User: The target is the RlpA-like double-psi beta-barrel domain-containing protein from Mucorales.

Target sequence: MRKRGGKSSGSTSGSFSGTGTWFIPSTEGGSEGACGGNNKDNAPIVAMNKEQYGDTSSKSQWCGKKLKITSGGKSTTATVTDACPECKKGDLDLTTAVFKKLGDLDKGVLDITWEVAGDD

Starting minibinder: GYKYVEYRPVRIGDRVILELIAFVDGVVIDVAVHEMPYNEKKIIRAVRRFMKLNGIKESYRLPQ

Modelled complex:
């Protein structure tokens, strides 16, 4: 069952679905991530859509969260370090290191589901 | 055929309204409008994402 995102930009619980795309931090304005760190091109990180991230000029409660991201039966984890202002609720923008574990870069996009990675 | 994206960043103060149109063989197949802080690399990131969503590898910037 596909869940819509949570009702509050502050909620980090639940499962979400959307479109995954990829980006290269150094050439696409992602080196200085919205969470305040320096993002390397080969880092396993994700930019959270603006609707869930909240104010993209500030650190979000999503920052530092590890997400389990699934597409087509494949899963991987990535850390939220950035925001994607053009992305809709449920969408994630992935570094190529993350995207490649889920599908071919040539596809450009993936259907994804994701949640905060569990400790169990 | 010919596939391309046209984009027009319209700057209003420290914000930009980014207009995007995808064409395949002269037919408009997708459009988007985003508001974001003015930053050239982030504008290009939004354009490239729109291109990926539409399977397009060429883009052209229109004047404001």
């Amino acid at each position: 069952m596909r869940k819509r995102g949570g009702k509050s930009s502050g909620s980090t619980s639940g499962s979400f679905s959307g479109t995954g795309t990829w980006f290269i931090p150094s050439t696409e304005g992602g080196s200085e991530g919205a969470c305040g760190g320096n993002n390397k091109d080969n880092a396993p990180i994700v930019a959270m859509n603006k609707e869930q991230y909240g104010d993209t000029s500030s650190k979000s409660q999503w920052c530092g969260k590890k997400l389990k991201i699934t597409s087509g039966g494949k899963s991987t984890t990535a850390t939220v370090t950035d925001a994607c202002p053009e992305c809709k609720k449920g969408d994630l923008d992935l570094t190529t290191a993350v995207f490649k574990k889920l599908g071919d870069l040539d596809k450009g996009v993936l259907d994804i589901t994701w949640e905060v990675a569990g400790d169990d | 055929g010919y596939k391309y994206v046209e984009y027009r960043p319209v700057r209003i103060g420290d914000r930009v309204i980014l207009e995007l149109i995808a064409f395949v063989d002269g037919v408009v197949i997708d459009v988007a409008v985003h508001e974001m802080p003015y930053n050239e690399k982030k504008i290009i990131r939004a354009v490239r994402r729109f291109m990926k969503l539409n399977g397009i590898k060429e883009s052209y910037r229109l004047p404001q």

All structures and outcomes here are computed predictions, not experimental measurements.

In the first trial, binder Lys52, on the helix, packs against target Trp22 and Gly108 and hydrogen-bonds to the Trp22 backbone. If the Lys52→Phe variant were built, would it be expected to bind better than the start?

Reply: Probably not; it would fall short. Phenylalanine keeps the packing, and binder Arg48 gains contact with target Trp22. The ring cannot donate the backbone hydrogen bond, however, which likely explains the loss.

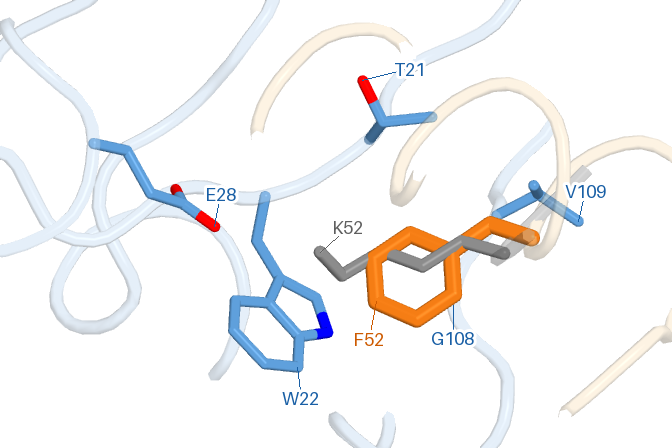
Lys52→Phe near target Trp22 and Gly108, with the old side chain gray, the new one orange and target residues blue. The close-ups each come from a single predicted structure, whose polar contacts are dashed; the discussion ignores those that don't recur across predictions.

User: Binder Arg45, also on the helix, lies against target Phe23 and Glu28 and forms salt bridges with Asp82 and Asp93. Evaluate Arg45→Val against the running best, still the starting design.

Reply: It probably underperforms by a wide margin. No reliable bound arrangement emerges, plausibly because a short, neutral valine cannot pair with either aspartate.

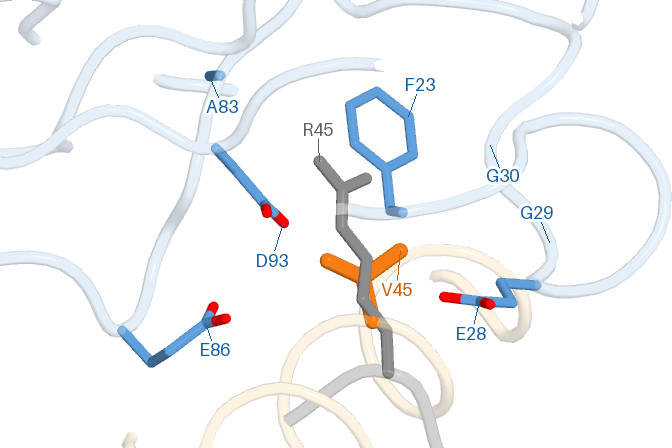
Arg45→Val beside target Phe23, Glu28 and Asp93.

User: Arg45→Tyr + Leu53→Ile replaces that arginine and a helix leucine that grazes target Thr19, Thr21 and Val109. Does it compromise predicted binding?

Reply: Yes, severely. The binder's placement becomes uncertain. Tyrosine offers bulk without the charge that suits the aspartates, a likely cause, though the swaps are not separated.

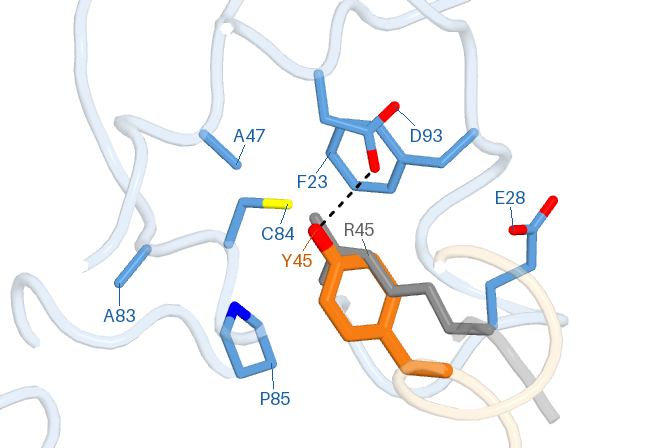
Arg45→Tyr near target Phe23, Glu28 and Asp93.

User: Binder Glu35, on the third strand, makes no lasting target contact. Tell me if Glu35→Leu + Arg45→Tyr, again removing the bridging arginine, compromises binding.

Reply: Yes, predicted binding is badly compromised, with no dependable docking. Changing the accompanying swap does not rescue tyrosine, which points to the missing arginine.

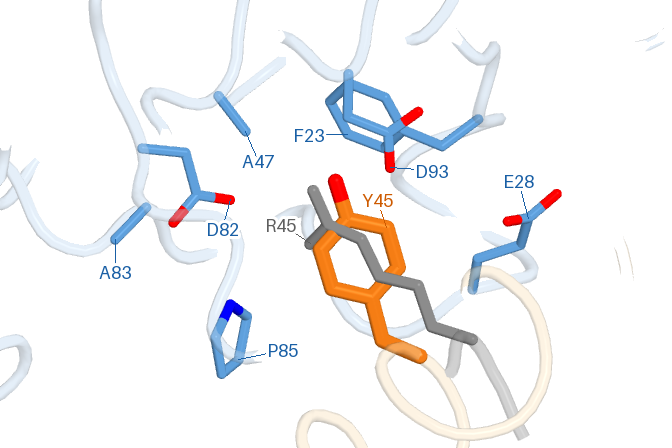
Arg45→Tyr with target Phe23, Asp82 and Asp93.

User: On the binder's helix, Lys41 rests against target Glu28 and Gly29, while Lys52 bonds to target Trp22. Would Lys41→Gln + Lys52→Leu, if built, beat the running best?

Reply: Probably not; it is predicted to fall short. Gln41 adds a hydrogen bond to the target's Ser26 backbone and contact with Thr27. Leu52 keeps its packing but, like phenylalanine, loses the backbone bond, which may outweigh those gains.

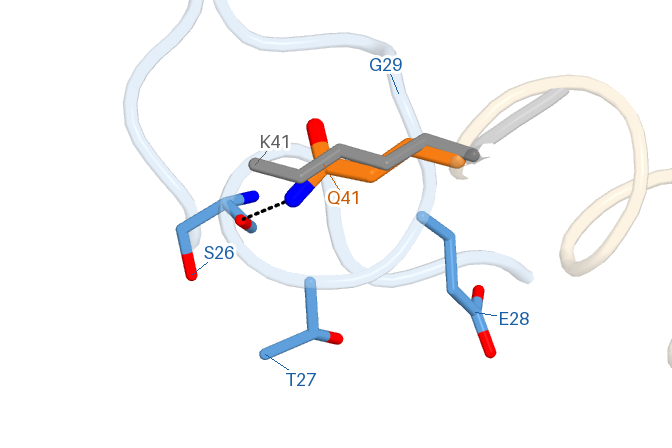
Lys41→Gln beside target Ser26, Thr27, Glu28 and Gly29.

User: Evaluate Lys41→Tyr + Lys52→Leu, which replaces the same lysines beside target Glu28 and Trp22.

Reply: It probably underperforms the running best. Tyr41 lies along target Thr27 through Gly30, bonding backbone to backbone with Gly29, and Leu52 adds contact with target Thr21. The bond to Trp22 is again missing, suggesting that broader packing does not make up for it.

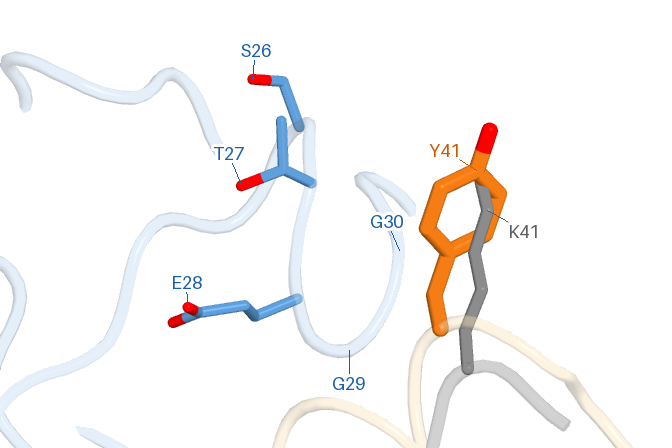
Lys41→Tyr alongside target Thr27, Glu28, Gly29 and Gly30.

User: Binder Arg49, on the helix, contacts target Thr21, Glu86 and Cys87, hydrogen-bonds to the Glu86 backbone and forms a salt bridge with Asp91. Does Arg49→Ile compromise binding?

Reply: Yes, the predicted loss is large, and the binder finds no convincing position. Isoleucine's side chain supplies neither charge nor hydrogen bonds, so this arginine looks like a second polar anchor.

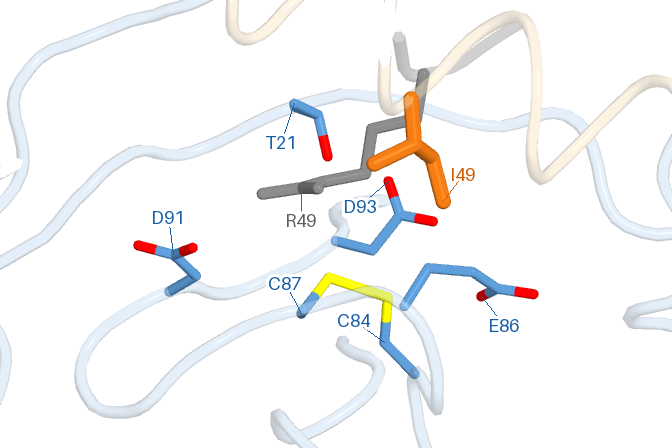
Arg49→Ile near target Thr21, Glu86 and Asp91.

User: Binder Met36, on the third strand, has no consistent contact with the target. Tell me if Met36→Phe compromises binding.

Reply: It doesn't; it strengthens predicted binding and becomes the running best. Phe36 only brushes target Pro85. Aromatic rings often sit well against proline, but so faint a contact does not fully explain the gain.

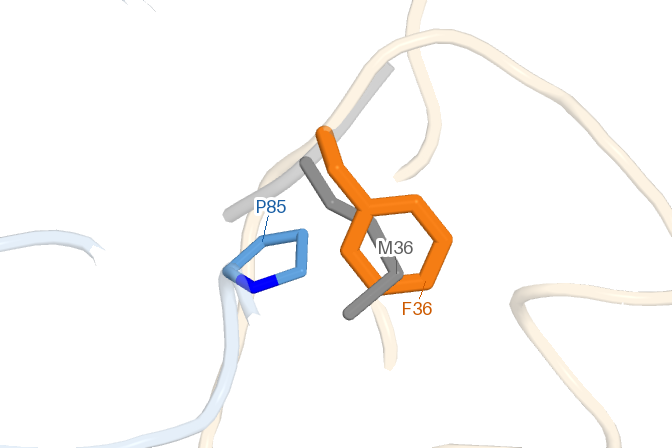
Met36→Phe beside target Pro85.

User: Arg45→Lys + Lys52→Phe changes the binder residues holding target Asp82, Asp93 and the Trp22 backbone. Assuming it were built, would it beat the new running best?

Reply: Probably not; it would fall far short, with no trustworthy bound structure. Lysine keeps the charge but may lack the reach and branched hydrogen bonding to span both aspartates. Phe52, already unfavorable alone, may share the blame.

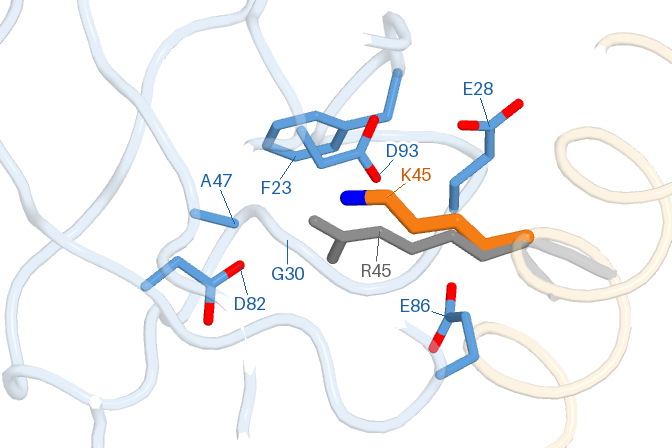
Arg45→Lys, overlaid on the earlier design's pose, near target Phe23, Asp82 and Asp93.

User: Binder Ile21, on the second strand, has no stable target contact, while Lys42, on the helix, touches target Gly29 and bonds to its backbone. Evaluate Ile21→Val + Lys42→Arg.

Reply: It probably outperforms the running best, and both swaps carry forward. Arg42 forms a salt bridge with target Asp82 and bonds to the Ala83 backbone, while binder Arg45 picks up the bond to target Gly29. Val21 still makes no lasting contact, so arginine's fit to this acidic patch is the likelier cause, though it is not isolated.

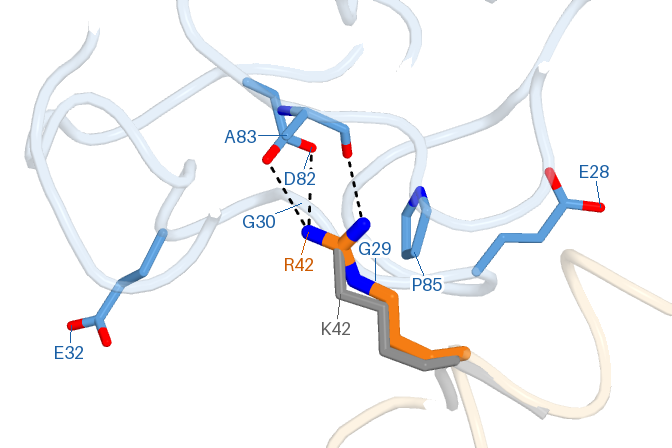
Lys42→Arg near target Gly29, Asp82 and Ala83.

User: Binder Lys41 now bonds to the target's Ser26 backbone and touches Thr27 and Glu28. Binder Ala46, along the helix, sits against target Glu86. Does Lys41→Met + Ala46→Asn compromise binding?

Reply: Yes, predicted binding drops sharply. Met41 packs along target Thr27 through Gly29 without the Ser26 bond, while Asn46 gains a hydrogen bond to target Glu86. Losing a positive charge near an acidic surface could matter, as could crowding at position 46; the contacts do not settle it.

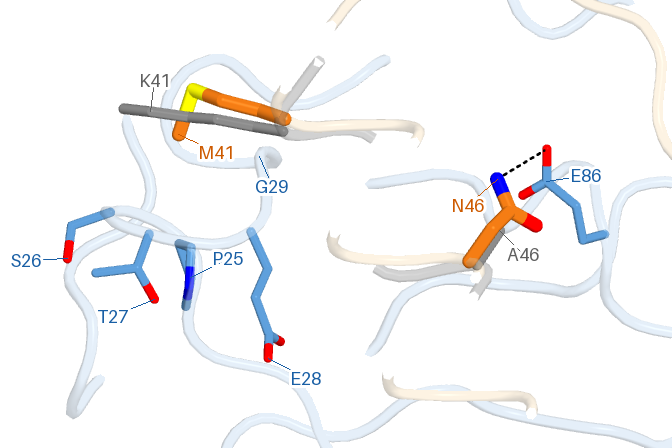
Lys41→Met + Ala46→Asn with target Ser26, Glu28 and Glu86.

User: Binder Arg45 now holds the target's Gly29 backbone as well as Asp82 and Asp93. Tell me if Arg45→His compromises binding.

Reply: Yes, binding is expected to suffer greatly. Histidine still packs against target Phe23 and Glu28 and hydrogen-bonds to Glu86 and Asp93, but both salt bridges vanish. A shorter, mostly neutral side chain apparently cannot replace that charge pairing.

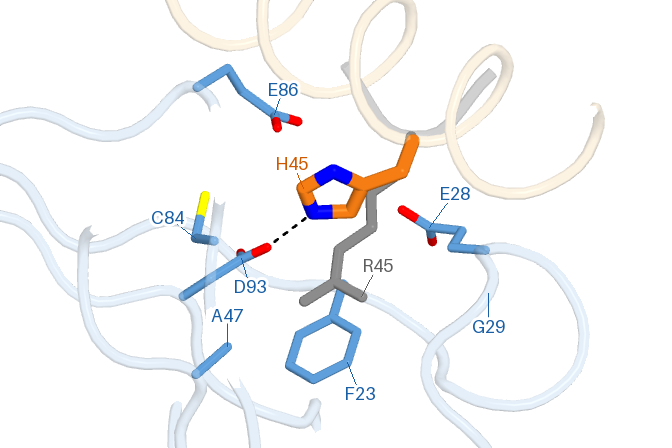
Arg45→His among target Phe23, Glu28, Glu86 and Asp93.

User: Binder Phe36 now rests on target Pro85, and Arg48, on the binder's helix, packs and forms a salt bridge with target Glu28. If built, would Phe36→Tyr + Arg48→Gln beat the running best?

Reply: Probably not; its predicted binding is weaker. Gln48 still touches Glu28 but cannot pair charges with it, and Tyr36 gives up Pro85 to skim target Glu86. Either change could contribute.

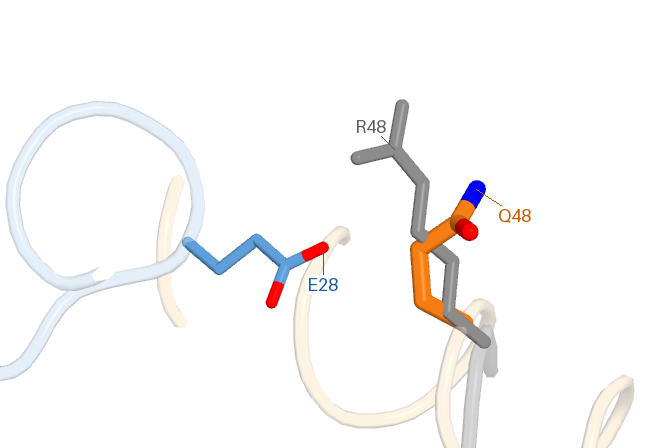
Arg48→Gln beside target Glu28.

User: Binder Arg49 retains its bridge to target Asp91 and now also hydrogen-bonds to Thr21, while binder Leu53 grazes target Thr19, Thr21 and Val109. Evaluate Arg49→Tyr + Leu53→Arg.

Reply: It probably underperforms the running best heavily. The complex cannot be modelled with confidence, suggesting that an arginine one helical turn away does not substitute for the one facing Asp91.

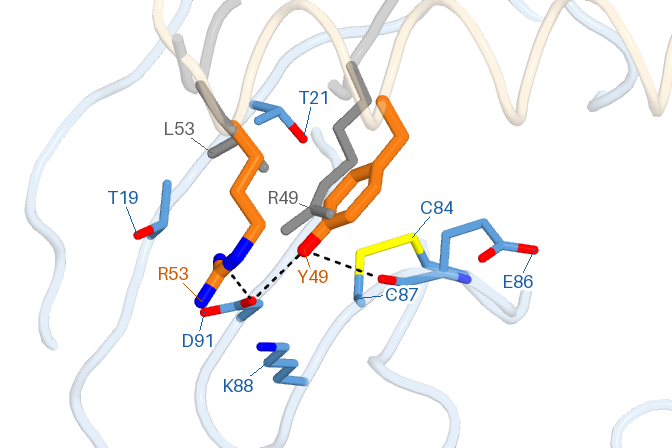
Arg49→Tyr + Leu53→Arg near target Thr19, Thr21 and Asp91.

User: Arg45→His + Arg48→Phe replaces the binder's salt-bridge partners for target Asp82, Asp93 and Glu28. Does it compromise binding?

Reply: Yes, the predicted damage is severe, leaving no clear docking position. His45 was very costly alone, so this says little about Phe48 itself.

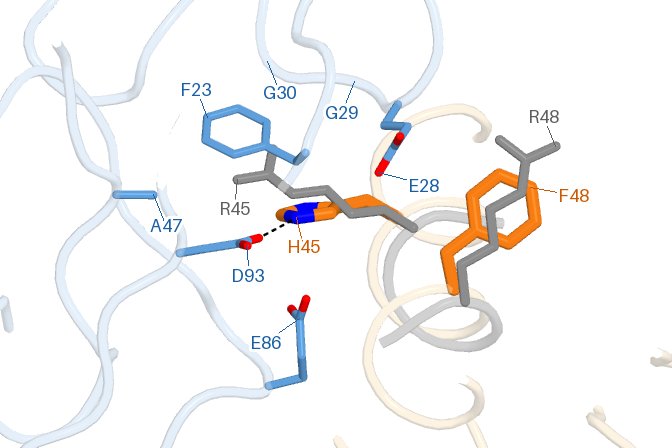
Arg45→His + Arg48→Phe with target Phe23, Glu28 and Asp93.

User: With Arg42 in place, binder Arg45 still bridges the target aspartates and Lys52 still bonds to target Trp22. Tell me if Arg45→Lys + Lys52→Phe compromises binding in this setting.

Reply: Yes, predicted binding is again far worse, and the placement is unreliable. The extra arginine at target Asp82 does not appear to compensate for these swaps.

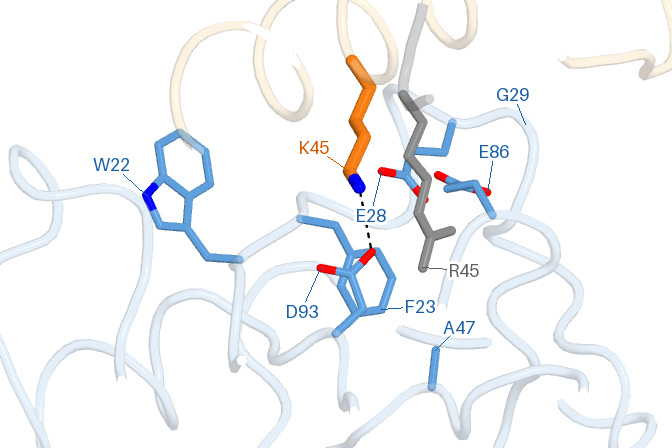
Arg45→Lys near target Phe23, Glu28 and Asp93.

User: Arg45→Asn + Lys52→Gln puts neutral amides at those same contacts with the target aspartates and Trp22. Would that variant beat the running best?

Reply: Probably not; it would fall far short. Gln52 preserves the Trp22 backbone bond, but Asn45 bonds to target Glu28 instead of the aspartates. The binder shifts: its Arg42 leaves target Asp82 and Ala83 for Pro85 and Glu86, and its Phe36 loses Pro85. This suggests that Arg45 helps position the whole interface.

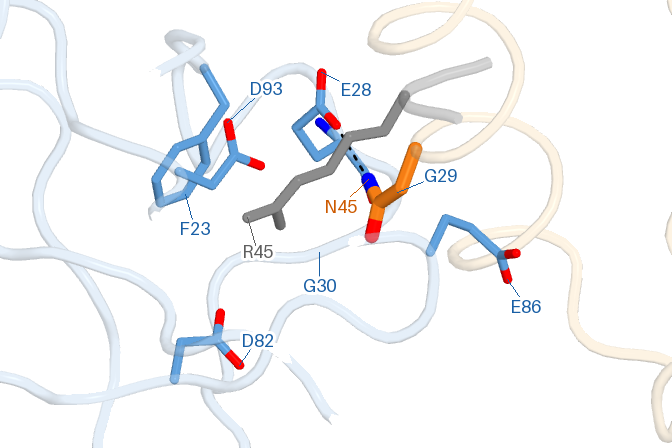
Arg45→Asn with target Glu28, Asp82 and Asp93.

User: On the binder's third strand, His34 lies against target Glu86 and Phe36 against target Pro85. Evaluate His34→Tyr + Phe36→Gln.

Reply: It probably outperforms the running best, and both swaps are kept. Tyr34 maintains the Glu86 packing, while Gln36 only lightly meets Pro85 and Glu86. These contacts do not explain the gain, and neither swap can be credited alone, but position 36 evidently need not be aromatic.

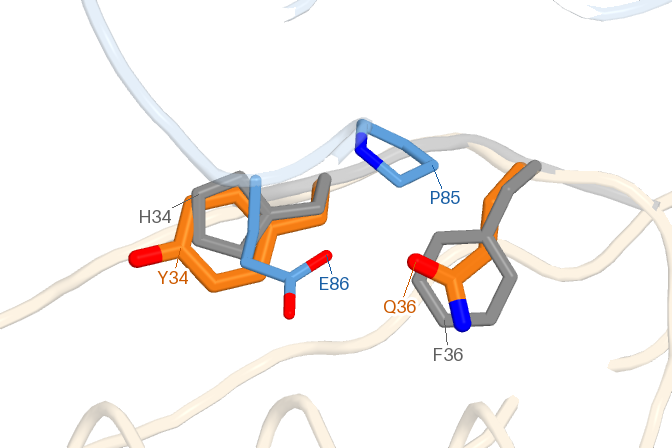
His34→Tyr + Phe36→Gln beside target Pro85 and Glu86.

User: Binder Arg49 still engages target Thr21, Glu86, Cys87 and Asp91. Does Arg49→Gln compromise binding relative to the running best?

Reply: Yes, predicted binding is much weaker. Glutamine keeps the Thr21 hydrogen bond and some packing but loses the Asp91 salt bridge, the Glu86 backbone bond and the Cys87 contact. Polarity without arginine's length and charge seems insufficient.

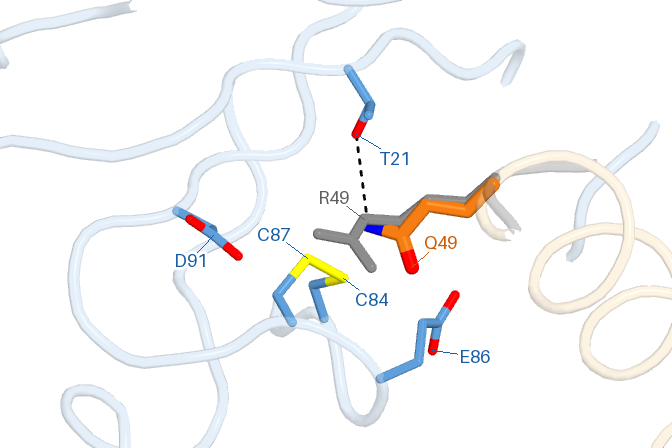
Arg49→Gln near target Thr21, Glu86, Cys87 and Asp91.

User: Which design is best overall, and what does this target want from a binder?

Reply: The best carries Ile21→Val + His34→Tyr + Met36→Gln + Lys42→Arg. It is predicted to bind far better than the start, with a confidently modelled interface.

Final sequence: GYKYVEYRPVRIGDRVILELVAFVDGVVIDVAVYEQPYNEKRIIRAVRRFMKLNGIKESYRLPQ

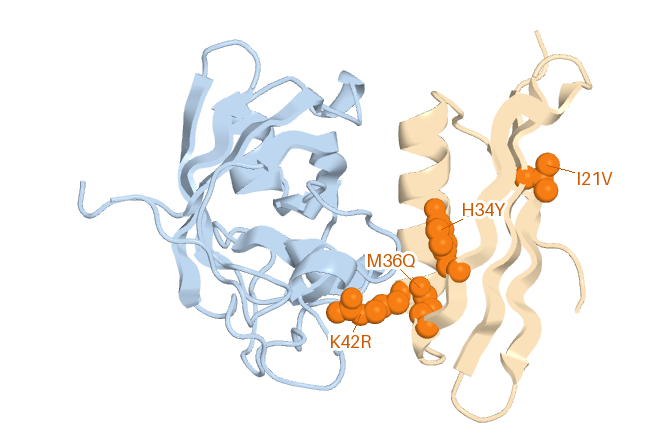
The whole final complex, with the target pale blue, the binder pale orange and side chains that differ from the start as orange spheres.

The predictions favor a helix presenting long, positively charged side chains to the target's acidic residues and backbone. The clearest requirements are binder Arg45, bridging target Asp82 and Asp93 beside Phe23, and binder Arg49, linking target Asp91, Thr21 and the Glu86 backbone. Every variant replacing either fares far worse.

Binder position 52 appears to want a side chain that, like lysine, both packs against target Trp22 and bonds to its backbone. Paired swaps give more tentative support to binder Arg42 at target Asp82, Arg48 at target Glu28, Lys41 at target Ser26 and a small Ala46 against target Glu86. The binder strand beside target Pro85 and Glu86 is more tolerant, with Tyr34 and Gln36 the favored combination.

The predictions argue against replacing the anchoring arginines, putting hydrophobic residues at position 52, or trading charge pairs and backbone hydrogen bonds for extra packing.